The site on this YdhG-like domain-containing protein poses a mixed chemical problem. Aromatic rings lie among lysines, an arginine and small polar residues, spread over strands and loops. A binder has to cover the greasy surfaces while leaving each polar group either a partner or access to water.

Target sequence: MPTSRNNANKNAGSEPKLLSGGNPQIPKGEGDGPVQAYIAAMPEWKRSLGERLDSLIVRTVPDVHKAVKWNQPFYGHDGEGWFLSFRCYTKYVQVQFFRGTSLDPVPPKASKHAEVRYVDICEDDDLDEGRLRSWIEQASNLPGEKM

The starting design is a 94-residue minibinder that meets the site mainly through two helices: DLNKEIDVVLKKLKKGKFEASIVVKIDGKLKEKSREILNSLDEVRKKVLEVGMKYLKEEDAYLEFENKLDEAVKKLEKLPEGEEVEINFSATEN

Backbone model:
Amino acid sequence: MPTSRNNANKNAGSEPKLLSGGNPQIPKGEGDGPVQAYIAAMPEWKRSLGERLDSLIVRTVPDVHKAVKWNQPFYGHDGEGWFLSFRCYTKYVQVQFFRGTSLDPVPPKASKHAEVRYVDICEDDDLDEGRLRSWIEQASNLPGEKM
Amino acid sequence: DLNKEIDVVLKKLKKGKFEASIVVKIDGKLKEKSREILNSLDEVRKKVLEVGMKYLKEEDAYLEFENKLDEAVKKLEKLPEGEEVEINFSATEN
Repeated sequence: MPTSRNNANKNAGSEPKLLSGGNPQIPKGEGDGPVQAYIAAMPEWKRSLGERLDSLIVRTVPDVHKAVKWNQPFYGHDGEGWFLSFRCYTKYVQVQFFRGTSLDPVPPKASKHAEVRYVDICEDDDLDEGRLRSWIEQASNLPGEKM
Repeated sequence: DLNKEIDVVLKKLKKGKFEASIVVKIDGKLKEKSREILNSLDEVRKKVLEVGMKYLKEEDAYLEFENKLDEAVKKLEKLPEGEEVEINFSATEN
């Protein structure tokens, strides 16, 4: 049996840039493709977390609309704005809920922007998927952030 | 002091201006300090994102900030002890 030689890797698809501080830079774009490229480029323990977050969002909101914007995945509804994004920082992944003050319970990290709340997820955190799924479901039923 | 330089950038961002500069003096222990530098810069990254996304709605300016910050950090890793790097960030409101 001949060993298959993959001749398609002509460096056309160089690895995505990993910015200092650990956030992948994926060209902005609509759909699942850019979001999967971002998740695949997440470093170390953050990659499996990104896969878990994406899976949890899709299971909770099966028709979710995805994009990469602002160097991070965005999740929302087509024509109705965005309810969630997440990105890498040096020591944690930050989930942003655009209408976070309307969630029950209210997510723990405040923003100067009146409605935004954050959840910072560190490597050693026990991820409460039940809580996250509840937040995602609630957020998906609120008016989205336009852009 | 690096912490003071970061505080200056954060104060400029709080004024709603998307212009900032960071002058970082290169220490002989820069590589050992890079984790501390990156952690301190997360506050800058977060504030610039918040201002860009929520007040200015300036995605392209934010993306340029990220690229310039990345370039500046890579420059710091290459510079001899005692040299300075100035990192300038700007965006036009409109």

All structures and binding effects described here come from computation, not from measurement. Each variant is made from the reference, the best design so far, and compared with it.

## Variant 1: R45E

Relative to the reference, R45E is predicted to make the design a poorer binder. On binder helix 1, R45 hydrogen-bonds to both the side chain and the backbone of target S20. Glutamate gives these up for a salt bridge with target R87. Meanwhile, binder Y62 loses its hydrogen bond to that arginine, and binder L63 comes off target W70. The new ion pair apparently does not repay these losses, and the edit is dropped.

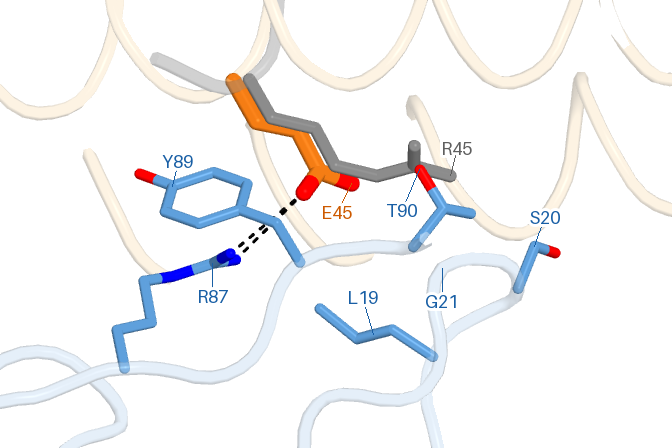
R45E is shown near target S20 and R87, with the old side chain gray, the new one orange and target residues blue. Dashes in these pictures mark polar contacts in a single prediction; the description keeps to bonds found in a majority of the models.

## Variant 2: K46V+M53F+Y55F

In the K46V+M53F+Y55F variant, modelled binding is far weaker than in the reference. All three edits lie on helix 1. Binder V46 keeps the contact with target Y89 and adds Y118. Binder F53 still meets target W70 and F74 but exchanges F98 for M147, while binder position 55 loses its glancing contact with target K112 and H113. A rigid ring may fit less well than flexible methionine, but the contacts do not single out a culprit. The reference stands.

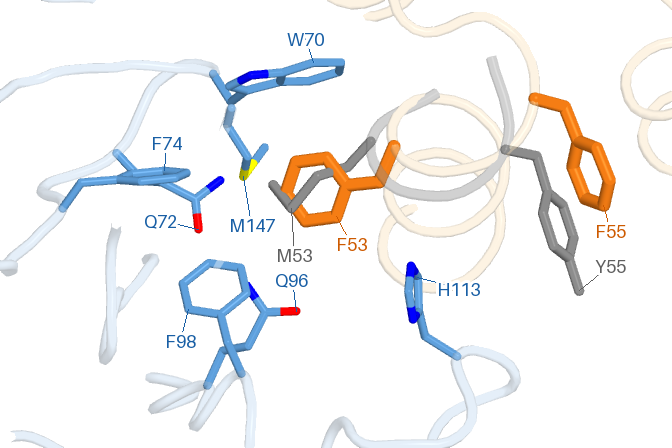
M53F and Y55F are shown with target W70, F74, F98, H113 and M147.

## Variant 3: R45E+E50D+E66Q

For R45E+E50D+E66Q, the model expects binding to fall. Binder E45 again trades target S20 for R87. The shorter acid at binder position 50 hydrogen-bonds to target H113 instead of Y118. On helix 2, neutral Q66 still rests against target L19 but cannot form the salt bridge to R87. Since R45E is unfavorable alone, the effect of the other two edits remains unclear. None is kept.

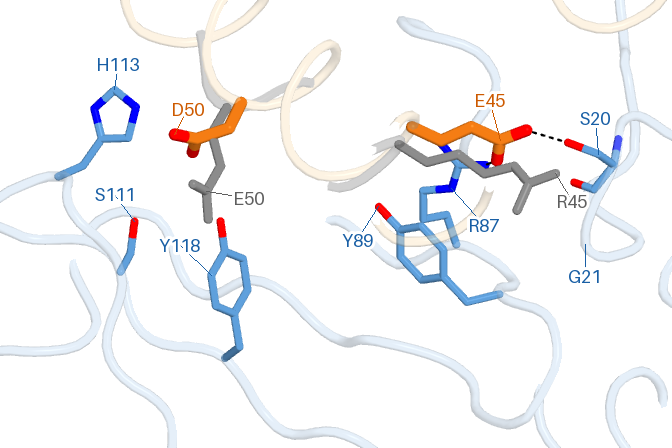
R45E and E50D are shown with target S20, R87, H113 and Y118.

## Variant 4: K57D+N67L+D70L

K57D+N67L+D70L gives a much worse predicted binder and is discarded. In the reference, binder loop residue K57 pairs with target E145, and binder N67 hydrogen-bonds to target Q25. Binder D70 pairs with target K17, lies against L19 and bonds to the S20 backbone. The variant cannot be placed reliably, so its contacts are unknown. A charge reversal and two side chains unable to hydrogen-bond plausibly remove too much polar complementarity.

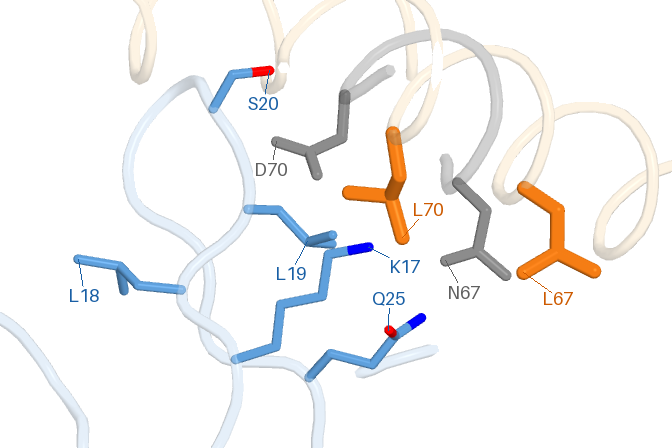
N67L and D70L, laid onto the earlier design's pose, are shown with target K17, L19, S20 and Q25.

## Variant 5: E32Y

Compared with the reference, E32Y makes the design a better binder in the prediction. On binder strand 3, glutamate has no lasting target contact, and tyrosine only grazes target K112. Other contacts shift: binder D42 gains target Y92 and the K91 backbone, and binder R45 gains target G21 while losing the S20 backbone. Binder L49 and M53 release target W70 and F74, respectively. The binder may settle a little differently, as the local contact hardly explains the gain. This variant becomes the reference.

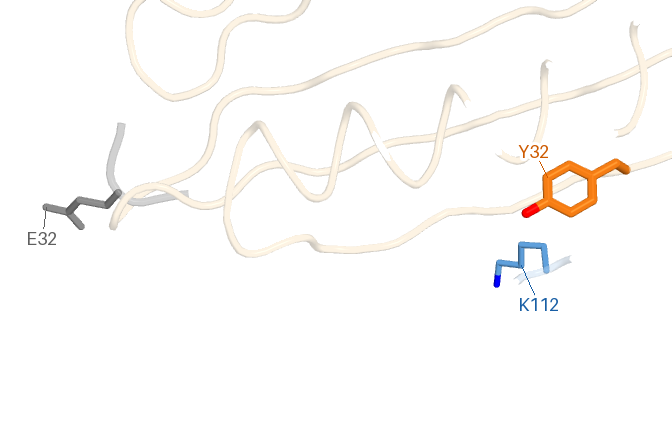
E32Y is shown beside target K112, with the old binder laid onto the new pose.

## Variant 6: E50S+E58R+E59D

With E50S+E58R+E59D, the computed hold on the target is far weaker, and no dependable pose emerges. In the reference, binder E50 hydrogen-bonds to target S111 and Y118 and lies along K112. Binder E59, on helix 2, nestles against target K28, K69 and W70 and bonds to the W70 backbone, whereas binder loop residue E58 only brushes that tryptophan. Serine and aspartate may be too short to reach the glutamates' partners, though the edits cannot be judged separately. All are dropped.

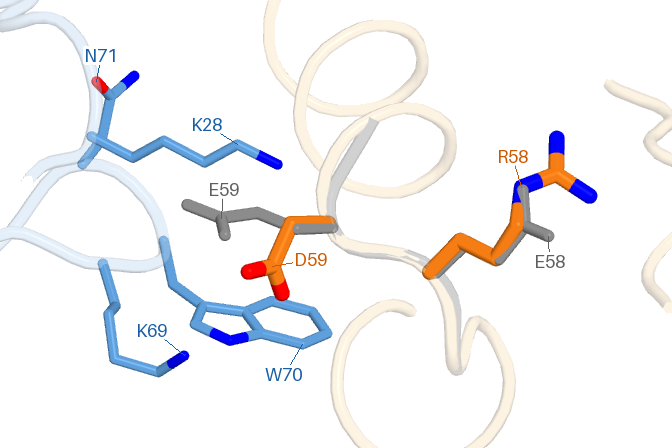
E59D and E58R, laid onto the earlier design's pose, are shown with target K28, K69 and W70.

## Variant 7: E36P+D42M+E66L

For E36P+D42M+E66L, binding is expected to fall sharply, so the reference stays. The model finds no convincing placement, leaving only the old contacts to reason from. Binder D42, on helix 1, hydrogen-bonds to target T90 and to the backbone of T90 and K91. Binder E66 bonds to target N71 and pairs with R87. Methionine and leucine cannot reproduce those interactions. Binder E36 scarcely reaches target K112, but proline there could also distort strand 3.

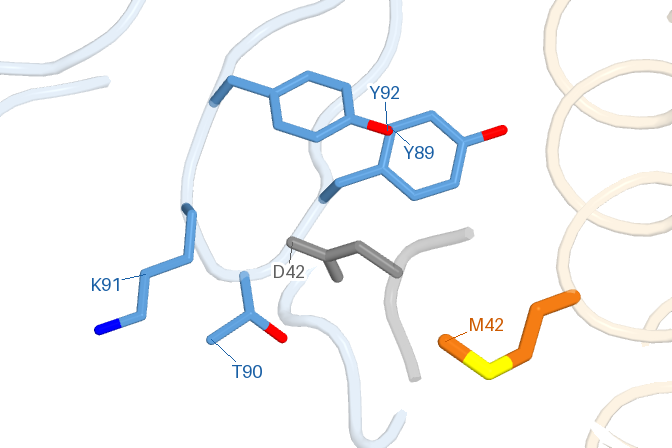
D42M, laid onto the earlier design's pose, is shown with target Y89, T90, K91 and Y92.

## Variant 8: M53I+N67T+K74L

M53I+N67T+K74L yields a far worse binder in the model and is set aside. Binder I53 retains target W70 but loses M147, and the shorter T67 no longer hydrogen-bonds to target Q25. Binder L74 stays against target S20 and removes a positive charge near K17. Elsewhere, binder K47 and E50 lose their packing with target K112, and E50 its bond to target S111. Isoleucine and threonine both branch next to the backbone, which suits helices less well and may compound the lost contacts.

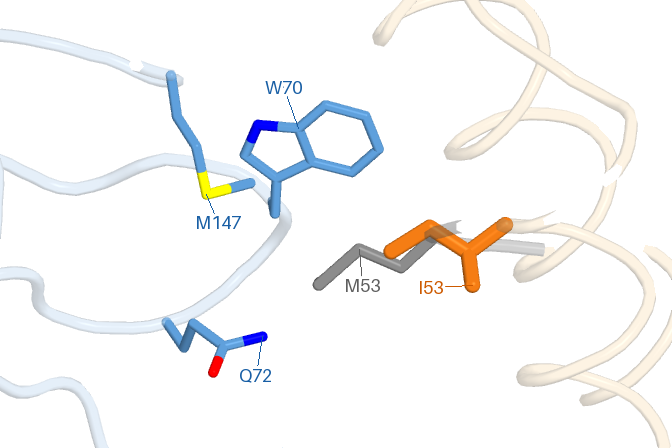
M53I is shown with target W70, Q72 and M147.

## Variant 9: K54I+E58Q+K74R

Relative to the reference, K54I+E58Q+K74R is predicted to make a better binder. On helix 1, I54 lies against both target K112 and H113, where lysine meets only H113. A nonpolar side chain plausibly suits a spot beside a target lysine better than another positive charge does. On helix 2, R74 keeps target S20, adds a hydrogen bond to the L18 backbone and avoids the close approach to K17. Binder Q58 remains marginal, while binder R45 regains the target S20 backbone. No edit can be credited alone, and all three enter the reference.

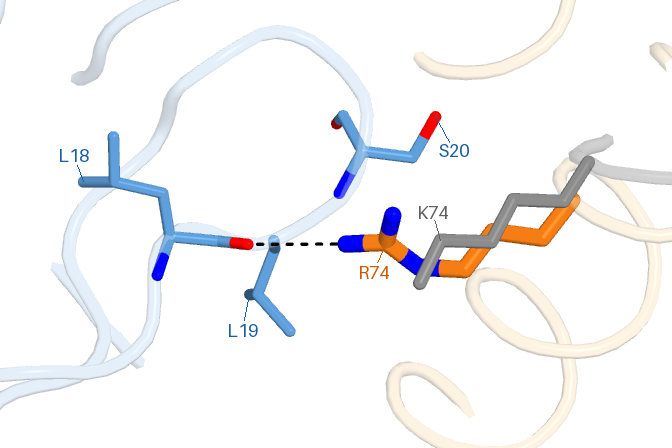
K74R is shown with target L18, L19 and S20.

## Variant 10: E59F

In the E59F variant, predicted binding is much weaker than in the reference. Binder E59 forms a salt bridge with target K69 and a hydrogen bond to the W70 backbone. Phenylalanine can make neither, and the binder adopts a different pose, with the ring among target W70, F74, F98 and M147. That hydrophobic cluster looks attractive, but it seems not to compensate for the polar contacts and the original arrangement. E59 stays.

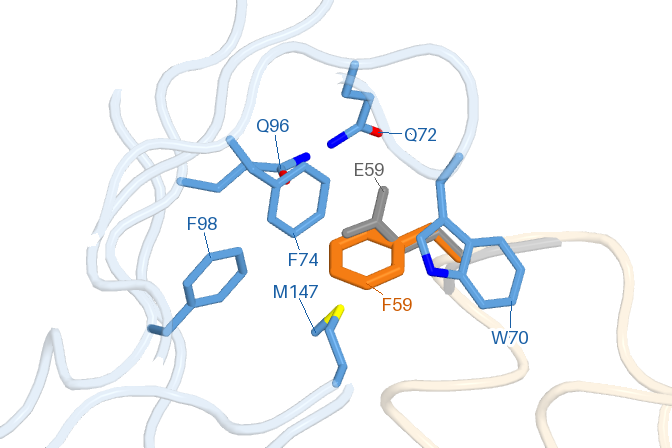
E59F is shown with target W70, F74, F98 and M147, with the old binder laid onto the new pose.

## Variant 11: Y62F

For Y62F, the model expects binding to hold about level. Either ring on binder helix 2 rests against target W70. The tyrosine's starting hydrogen bond to target R87 is already absent in the reference, which may be why the hydroxyl is dispensable. Binder K46 also loses a salt bridge with target D120, at no evident net cost. Without a gain, the edit is not adopted.

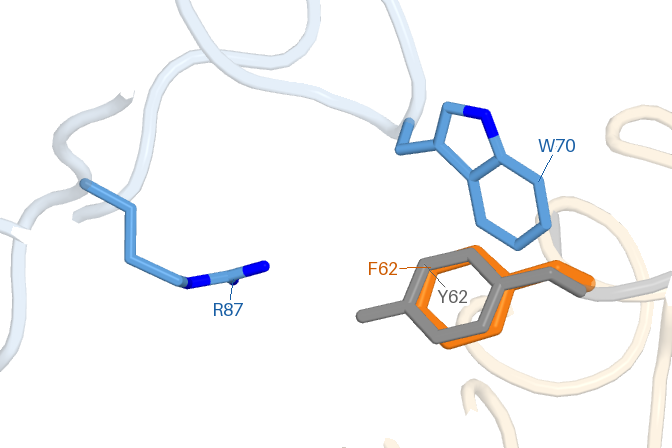
Y62F is shown with target W70 and R87.

## Variant 12: I54W

I54W produces a worse binder by the model's estimate. At this helix 1 position, tryptophan touches the same target residues as isoleucine, K112 and H113, so its bulk brings no new partner. Across the interface, binder E66 loses its packing against target N71. The large ring may nudge the helices out of their best fit, although the contacts offer little direct evidence. I54 is retained.

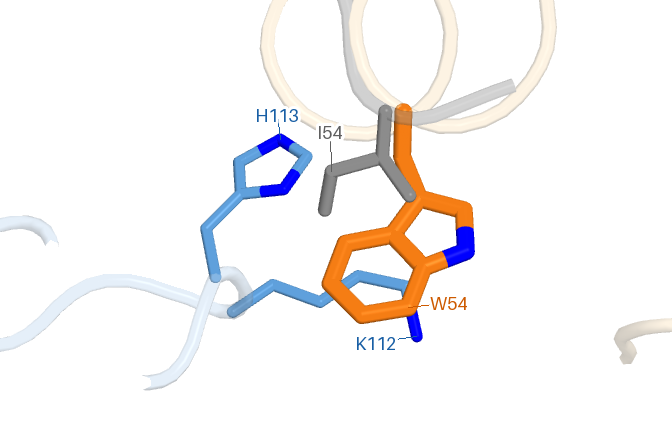
I54W is shown with target K112 and H113.

## Variant 13: E50N+E66T+V73H

Against the reference, E50N+E66T+V73H is computed to make a far poorer binder, with no trustworthy pose. In the reference, binder E50 hydrogen-bonds to target S111, Y118 and the K112 backbone, and binder E66 engages target N71 and R87. Binder V73, on helix 2, merely skims target S20. Shortening and neutralizing both glutamates probably undoes a polar network on each helix, though the larger histidine could contribute. The edits are discarded.

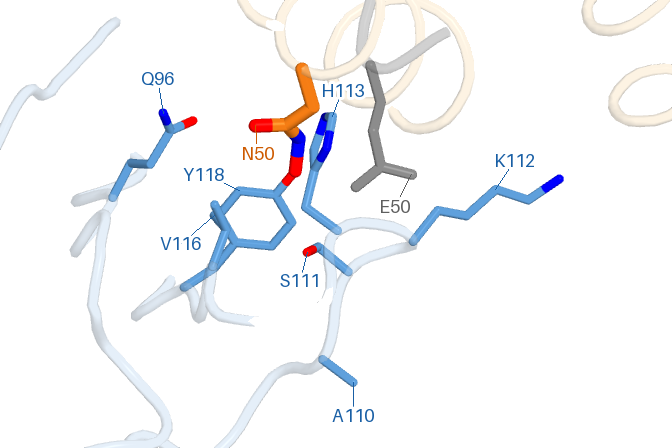
E50N is shown with target S111, K112, H113 and Y118.

## Variant 14: E59R

With E59R, the modelled association is far weaker than in the reference, and the edit is dropped. The binder's placement becomes uncertain. Arginine would put a positive charge where glutamate pairs with target K69, and it cannot accept a hydrogen bond from the target W70 backbone. Together with E59F and the variant containing E59D, this suggests a need for glutamate's acidic group, and perhaps its length.

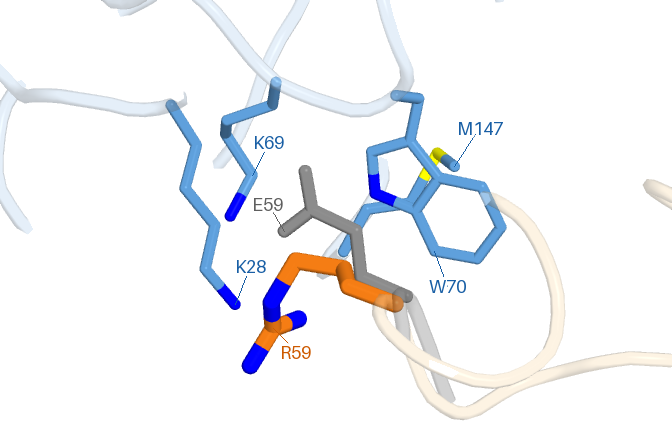
E59R, laid onto the earlier design's pose, is shown with target K28, K69 and W70.

## Variant 15: K46V

For K46V, the model expects binding to rise. Binder K46 lies against target Y89 and Y118 and pairs with D120, but it also sits near the positive K109. Valine sheds both charge interactions and adds target Y92 to its packing, suggesting that these tyrosines prefer a compact nonpolar partner. Binder Y32 and V51 gain contacts with target K112, and binder D70 a hydrogen bond to target S20. In exchange, binder R45 loses some contact with that serine, and binder E59 its salt bridge to target K69.

K46V joins the reference. Its result here hints that the other edits account for variant 2's decline, although the surrounding sequence now differs.

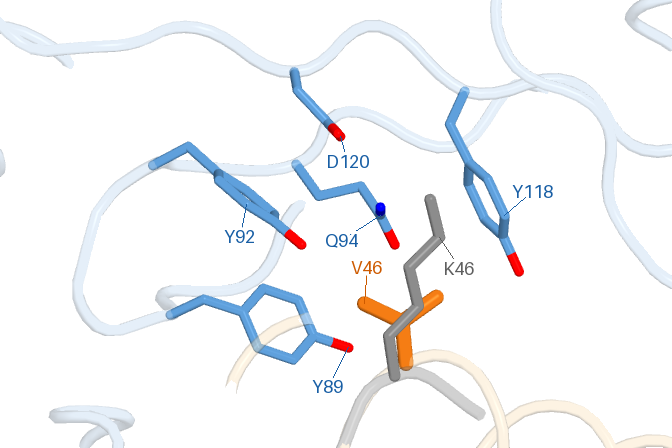
K46V is shown with target Y89, Y92, Y118 and D120.

## Variant 16: L63S

L63S brings essentially no change in predicted binding. On binder helix 2, leucine covers target W70 and N71, whereas serine only just reaches N71. Binder E59 recovers its salt bridge with target K69, and binder R74 loses its bond to the target L18 backbone. These shifts may cancel, or the leucine may simply contribute little. The reference keeps L63.

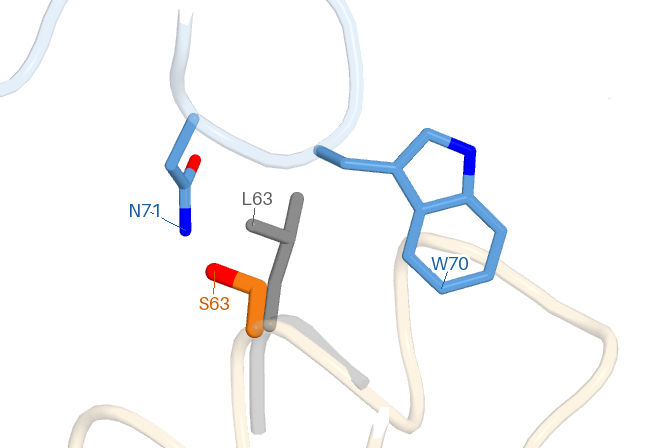
L63S is shown with target W70 and N71.

## The resulting design

The best design overall is variant 15, which carries E32Y+K46V+K54I+E58Q+K74R. It is predicted to bind far better than the start, and its interface is modelled with confidence.

Final sequence: DLNKEIDVVLKKLKKGKFEASIVVKIDGKLKYKSREILNSLDEVRVKVLEVGMIYLKQEDAYLEFENKLDEAVRKLEKLPEGEEVEINFSATEN

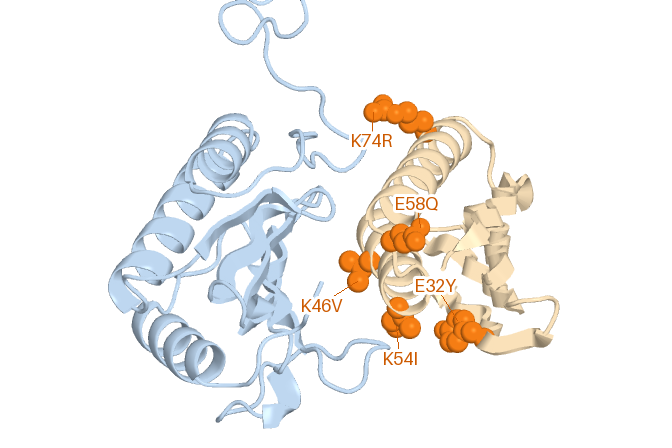
The whole final complex is shown with the target pale blue, the binder pale orange and side chains that differ from the start as orange spheres.

## What this target wants

The predictions favor two helices with acidic side chains that reach the target's polar groups. The clearest case is binder E59, at the target W70 backbone beside K69. Binder D42 holds the target's T90 loop, E50 its S111 loop and Y118, E66 its N71 and R87, and D70 its S20, though evidence for these four comes only from combined edits. Binder R45 is favored over glutamate beside target S20, and binder R74 reaches the same loop.

Between these polar anchors, the predictions favor modest nonpolar side chains: valine at binder position 46 among the target's tyrosines, isoleucine at 54 against target K112 and H113, and probably methionine at 53 against target W70. Tyrosine at binder position 32 also helps, while the hydroxyl of Y62 and the leucine at 63 appear optional.

They argue against reversing the charge at binder position 45 or 59, placing tryptophan at 54, and shortening the acidic anchors or exchanging them for hydrophobic residues, even where a greasy patch lies within reach.